The target is a DUF4440 domain-containing protein from Sphingobacteriaceae.

Target sequence: MEREILKLEEQIVAAILSSDVAVLDHVLHDQLVFVNHLGMTLSKKQDLAPHITGDLKITGLVASDLQLRVFGDTCVVLVTKDIRGSYLNQPFDSKLKFTRIWKSFDGNWKVIAASSVPVG

Starting binder sequence: EPSLSGASRREVRALFRQAQEAARQGSPSLMEIVARIYRVLSAENAVELVPELVREFLPEEEDPREREVNRRVTRAMALFSQ

The predicted pose of the binder on its target:
Amino acid sequence: MEREILKLEEQIVAAILSSDVAVLDHVLHDQLVFVNHLGMTLSKKQDLAPHITGDLKITGLVASDLQLRVFGDTCVVLVTKDIRGSYLNQPFDSKLKFTRIWKSFDGNWKVIAASSVPVG
Amino acid sequence: EPSLSGASRREVRALFRQAQEAARQGSPSLMEIVARIYRVLSAENAVELVPELVREFLPEEEDPREREVNRRVTRAMALFSQ
Repeated sequence: MEREILKLEEQIVAAILSSDVAVLDHVLHDQLVFVNHLGMTLSKKQDLAPHITGDLKITGLVASDLQLRVFGDTCVVLVTKDIRGSYLNQPFDSKLKFTRIWKSFDGNWKVIAASSVPVG
Repeated sequence: EPSLSGASRREVRALFRQAQEAARQGSPSLMEIVARIYRVLSAENAVELVPELVREFLPEEEDPREREVNRRVTRAMALFSQ
């Protein structure tokens, strides 16, 4: 349901800002495939690692242009994120557009795939 | 335990030097070079070594211009989760 996915998307934002790995671990499917803005294919473990080590700290995250398309037990989300933080103590600002794919498993929505691209 | 072969480590060092030059020149190729670094590391399951490699190949420099170059490359190495 669209409202449920919107709430989950907000929970991801909050979890990233607080480095709440438990929430991220819960919403990401164990077989997650993520293609990042560098063209790397990352597993769930690789996606979570910078949050676990503390190498990546997100201090600002603003979502815009959110679009959803529901296909039964699958939902495609498009969202643009303005991201502020530090990596290895070096401050950055970045703007990425994400495609995220949610699938319901017995009423539990998990992210099964995602990709990101830079935008101006 | 992730590890990096001697040949791959030499290749990555050379790519870090290329990234520094691209950053120094404001070249758009910086992100392509960073992606190449990650491809080499991924092939050996060594992506977890990035913080160590950054400390080794992009140290804090006393020269402000070189410090900014290293900061630009470090920033470009950031992996964003979804």

Every structure and binding effect described here is computed, and none has been measured.

The first mutant, S81N, alters a serine in the binder's C-terminal tail that rests against target Asp47 and hydrogen-bonds to target His51. Predicted binding is weaker, so the starting design remains the parent, the best design so far. The binder shifts, Asn81 meets target Tyr87 instead, and several contacts with target Leu38 and Met40 disappear as others form. The longer amide probably cannot reproduce serine's hydrogen-bond geometry.

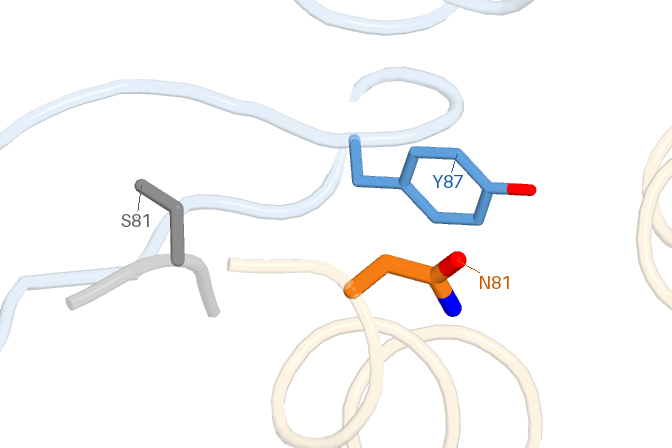
S81N near target Tyr87, with the parent laid onto the new pose, the old side chain gray, the new one orange and target residues blue. Dashes in these pictures mark polar contacts in a single prediction; the text follows the consensus of the predictions, so the two can differ.

E48D shortens an acidic side chain on binder helix 3 that has no lasting contact with the target. Predicted binding is essentially unchanged, and the parent stays. Asp48 also finds no partner, which may explain the indifference, although binder Ala78 now touches target Phe92.

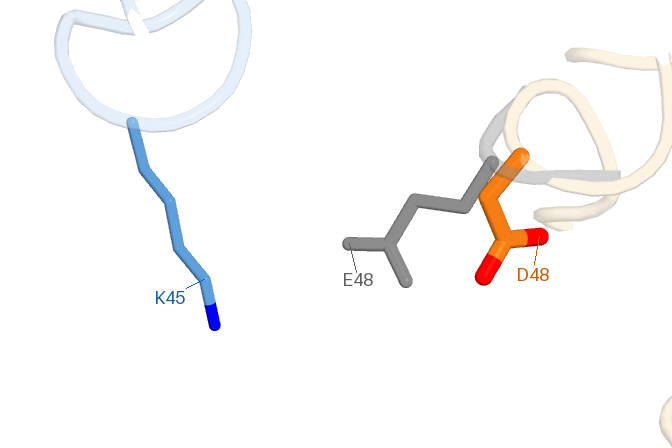
E48D, with target Lys45.

Y38K puts lysine on binder helix 2, where tyrosine lies against target Leu38 and Met40. The mutant has far weaker predicted binding and is set aside. It cannot be placed reliably on the target, so its contacts are unknown. A flexible, charged side chain is presumably a poor substitute for a ring covering nonpolar residues.

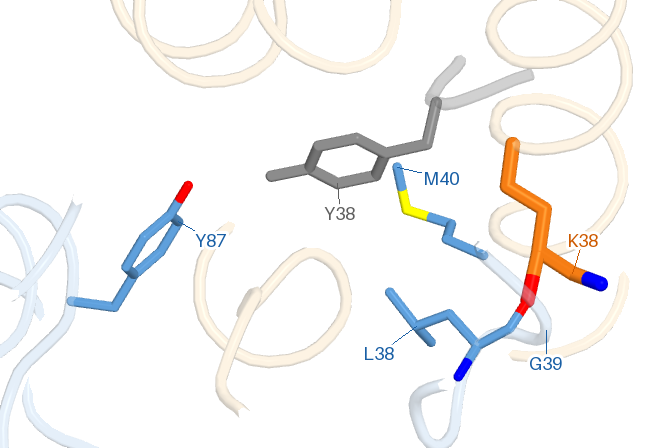
Y38K, with target Leu38, Gly39, Met40 and Tyr87.

Q82A trims the binder's terminal residue. The glutamine touches target Leu28, Leu32, Phe34, Phe98 and Ala114, with a side-chain hydrogen bond to Asp47 and backbone bonds to Asp47 and Arg100. Predicted binding is stronger, and this mutant becomes the parent. Ala82 keeps the Phe34 contact and the backbone bonds, while binder Ala78 gains target Phe92. Burying a polar amide among hydrophobic residues may have cost more than its contacts repaid.

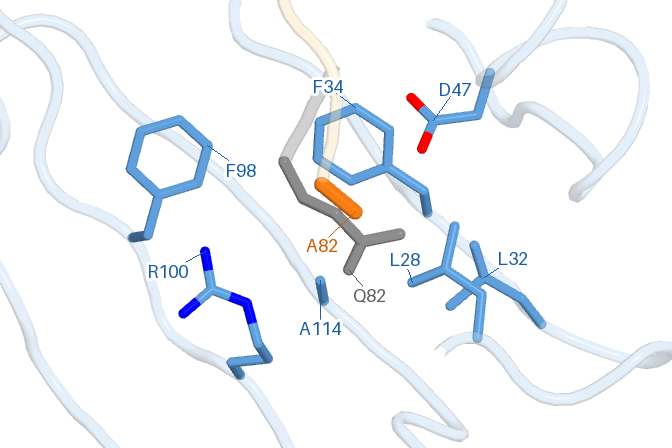
Q82A amid target Leu28, Leu32, Phe34, Asp47, Phe98, Arg100 and Ala114.

On binder helix 3, P51W exchanges a proline that touches target Leu88 for tryptophan. Predicted binding weakens sharply, and the proline is retained. No dependable model of the complex emerges, but the indole may be too large for the space beside this target loop.

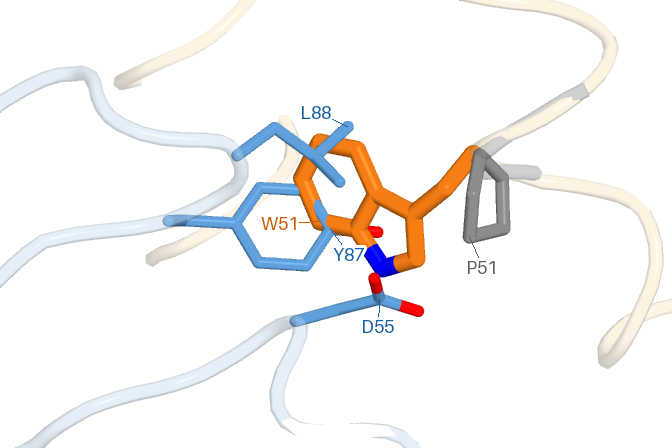
P51W laid onto the parent's pose, with target Asp55, Tyr87 and Leu88.

R71E reverses the charge of a residue on binder helix 4 that leans on target Gln90. This makes little difference to predicted binding and is not carried forward. Glu71 touches the same glutamine, suggesting that the contact does not depend on the sign of the charge.

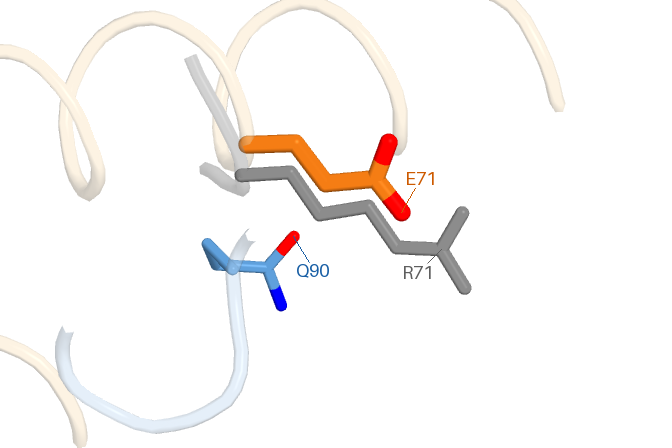
R71E beside target Gln90.

One helical turn along, R75F replaces an arginine lying against target Phe92. Predicted binding is much weaker, so Arg75 stays. The new ring reaches target Phe92 and Ser94, and binder Arg71 moves from target Gln90 to Pro91. Meanwhile, binder Met77 and Ala78 lose touch with target Tyr87 and Phe92, respectively. The rigid ring may make its own contacts at the expense of its neighbours' fit.

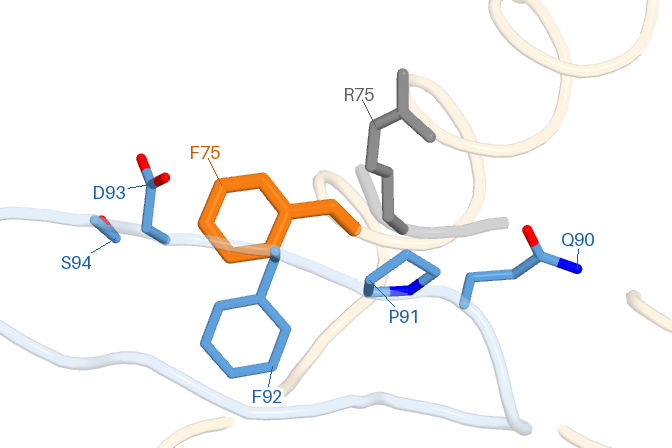
R75F alongside the target stretch from Gln90 to Ser94.

R71A removes most of the binder arginine that adjoins target Gln90. The result is stronger predicted binding, and the replacement joins Q82A in the parent. Ala71 still touches Gln90. Since glutamate gave no gain, the likely benefit lies less in removing positive charge than in using a small, helix-favoring residue with no flexible chain to immobilize.

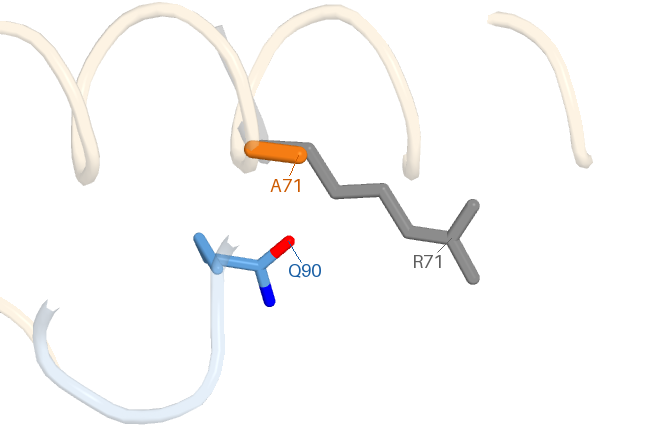
R71A beside target Gln90.

The double mutant T74I/F80Y changes binder Thr74, which meets target Leu88 and Gln90 from helix 4, and the tail's Phe80, which contacts target His37, Ile83, Phe92, Ser94 and Leu96. Together they weaken predicted binding, and neither is kept. Ile74 adds target Tyr87, binder Met77 loses it, and Tyr80 keeps phenylalanine's partners. A hydroxyl in a largely nonpolar site could be costly, as could crowding at Tyr87, but this mutant cannot separate the effects.

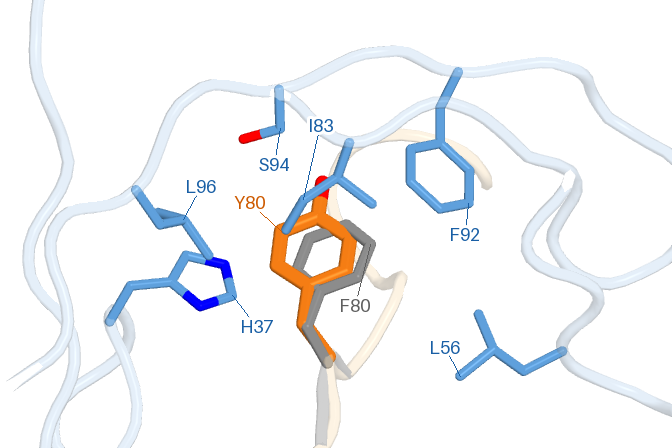
F80Y among target His37, Leu56, Ile83, Phe92, Ser94 and Leu96.

M77F/F80P replaces the helix 4 methionine that touches target Tyr87 and turns the same tail phenylalanine into proline. Predicted binding strengthens, and both replacements pass into the parent. Phe77 stays on Tyr87, now joined by binder Val50, while Pro80 touches only target Ile83 and Leu96. Aromatic packing at position 77 and a stiffer tail are both plausible contributors, though neither is tested alone.

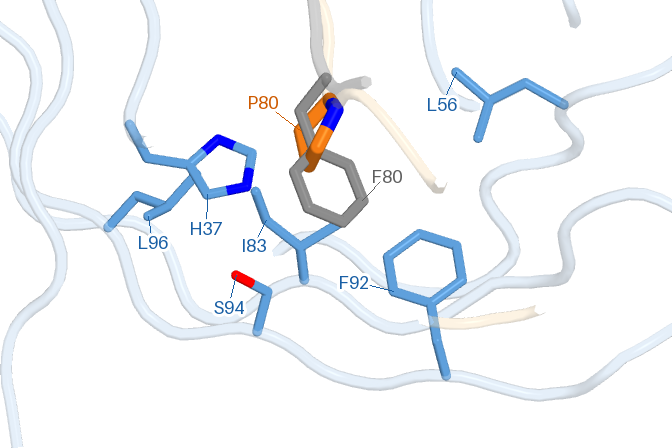
F80P among target His37, Leu56, Ile83, Phe92, Ser94 and Leu96.

Y38M substitutes methionine for the binder tyrosine spanning target Leu38 and Met40. With predicted binding weaker, the parent keeps Tyr38. The methionine reaches only Met40, although binder Leu79 picks up target Leu38. Taken with the lysine mutant, this suggests that the site needs a ring's breadth as well as nonpolar character.

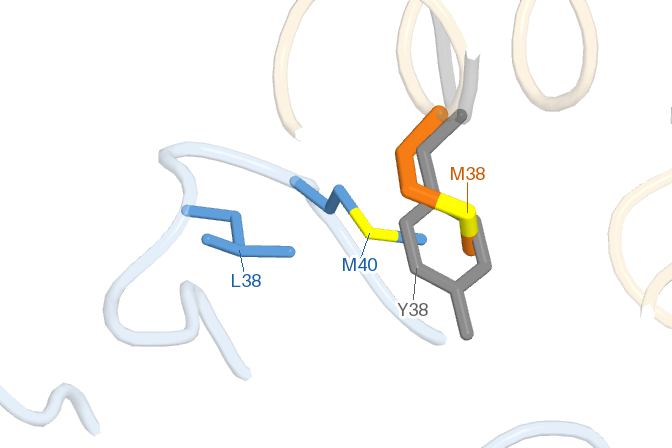
Y38M, with target Leu38 and Met40.

T74I, now alone, replaces the binder threonine next to target Leu88 and Gln90. Predicted binding holds about level, and Thr74 remains. Isoleucine, also branched at its beta carbon, preserves both contacts and adds target Tyr87 without evident benefit. This points toward F80Y as the liability in T74I/F80Y, although the parent has since changed.

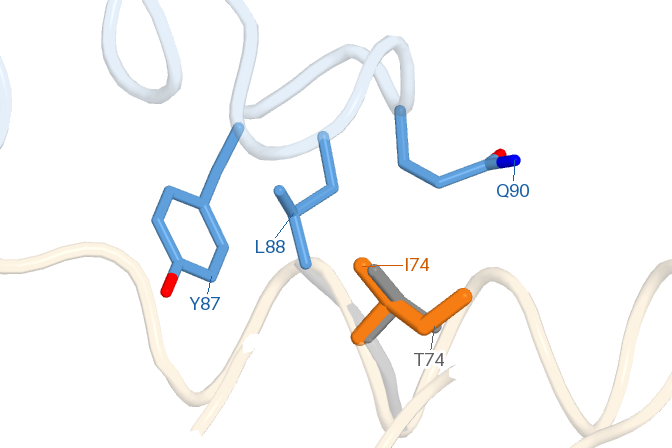
T74I, with target Tyr87, Leu88 and Gln90.

In the binder's tail, L79P places proline where leucine contacts target Met40. Predicted binding is far weaker, and the replacement is dropped. Pro79 instead meets target Pro50, Leu56 and Tyr87, while binder Ala35 and Val47 lose target Leu38 and Met40, respectively. Consecutive prolines probably redirect the tail, compounding the loss of leucine's hydrophobic contact.

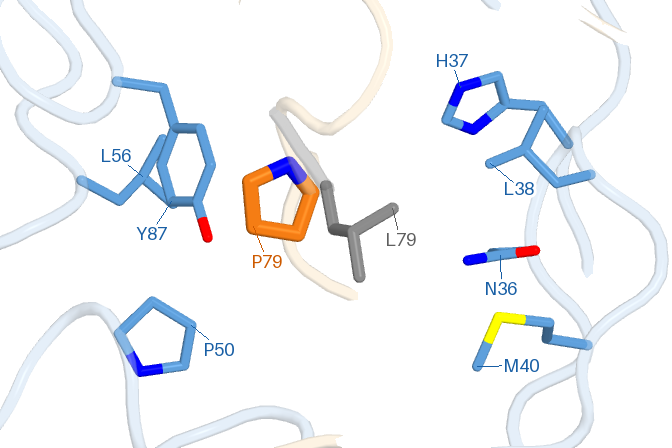
L79P, with target Asn36, His37, Leu38, Met40, Pro50, Leu56 and Tyr87.

A14T changes an alanine on binder helix 1 that has no persistent target partner. No appreciable change in predicted binding follows, and the parent stands. Thr14 likewise makes no stable contact, apparently being too far from the interface to matter.

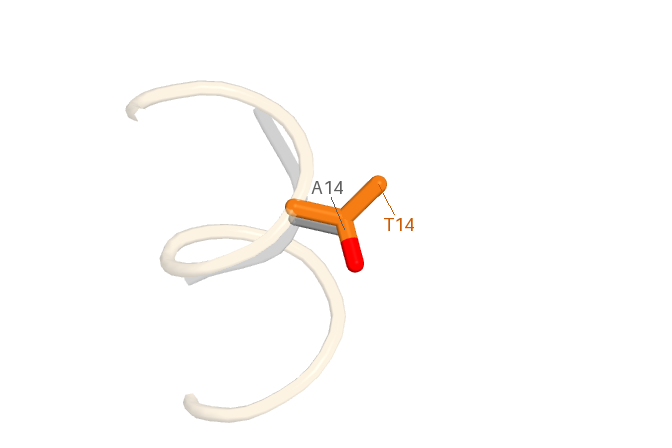
A14T, with no target residue near enough to draw.

Y38R/P80E introduces charges at binder Tyr38, which covers target Leu38 and Met40, and Pro80, which touches target Ile83 and Leu96. Predicted binding falls steeply, so both are discarded. Arg38 retains only Met40. Glu80 hydrogen-bonds to target His37 and touches Leu96 and Phe98, but leaves Ile83, and binder Arg75 loses its hydrogen bond to the backbone of target Pro91. Either charge may be costly against nonpolar surface, and the earlier mutants at position 38 make loss of the tyrosine a likely contributor.

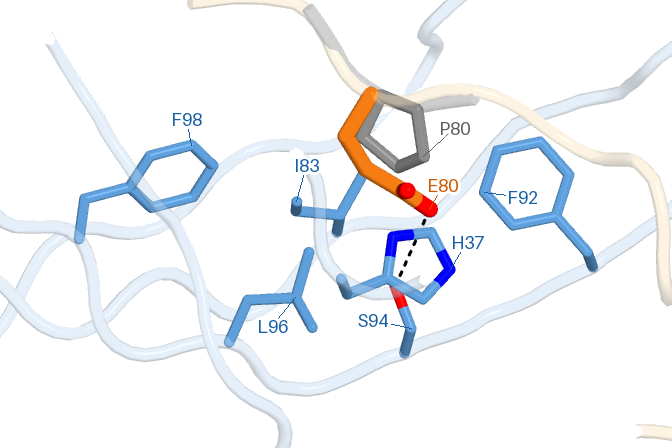
P80E among target His37, Ile83, Phe92, Ser94, Leu96 and Phe98.

T74N puts an amide in place of the binder threonine that contacts target Leu88 and Gln90. Predicted binding is weaker, and the parent is unchanged. Asn74 keeps Gln90 but loses Leu88, and binder Val47, Ala71 and Arg75 lose packing against target Met40, Gln90 and Pro91, respectively. Because isoleucine is tolerated, the useful feature seems to be a branched side chain offering nonpolar surface to Leu88.

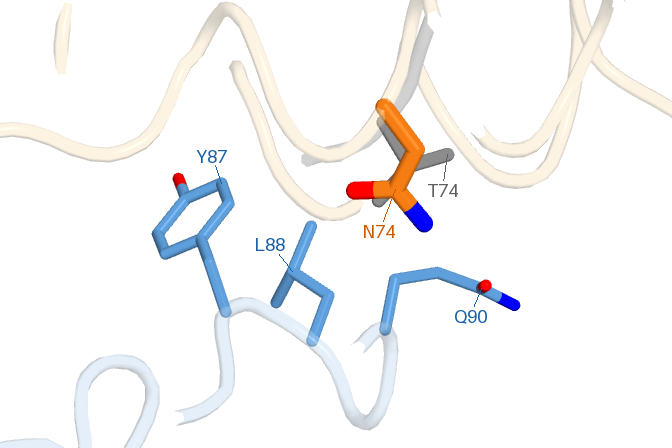
T74N, with target Tyr87, Leu88 and Gln90.

The best design of the series is R71A/M77F/F80P/Q82A. Its predicted binding is far stronger than that of the starting design, and its interface is modelled with confidence.

Final binder sequence: EPSLSGASRREVRALFRQAQEAARQGSPSLMEIVARIYRVLSAENAVELVPELVREFLPEEEDPREREVNARVTRAFALPSA

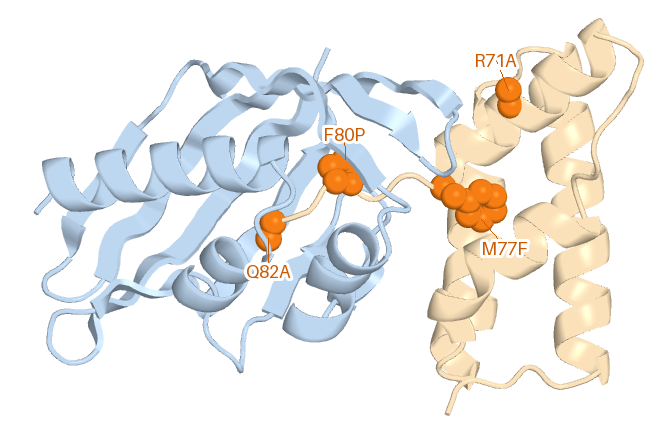
The final complex, with the target pale blue, the binder pale orange and the side chains that differ from the start as orange spheres.

The predictions favor a binder that covers this target's nonpolar patches with closely fitting side chains. Target Leu38 and Met40 are best served, among the residues tried, by the broad ring of binder Tyr38, supported by Ala35, Val47 and Leu79. The target loop bearing Tyr87 and Leu88 takes binder Val50, Pro51, Val54, Phe77 and Ala78, along with a beta-branched residue at position 74. On binder helix 4, alanine is preferred at 71, beside target Gln90, and arginine at 75, where it lies on target Phe92 and hydrogen-bonds to the Pro91 backbone.

Beyond Leu79, the favored tail is compact. Binder Pro80, introduced together with Phe77, sits against target Ile83 and Leu96, and Ser81 hydrogen-bonds to target His51. Ala82 touches target Phe34 while making backbone hydrogen bonds to Asp47 and Arg100.

The predictions disfavor flexible or charged substitutes for binder Tyr38, large aromatic rings at 51 or 75, asparagine at 74 or 81, and proline at 79. Tyrosine and glutamate at 80 are suspect, though seen only in double mutants. Extra contacts alone do not ensure stronger predicted binding, and at positions 71 and 82 the smaller residue is the one favored.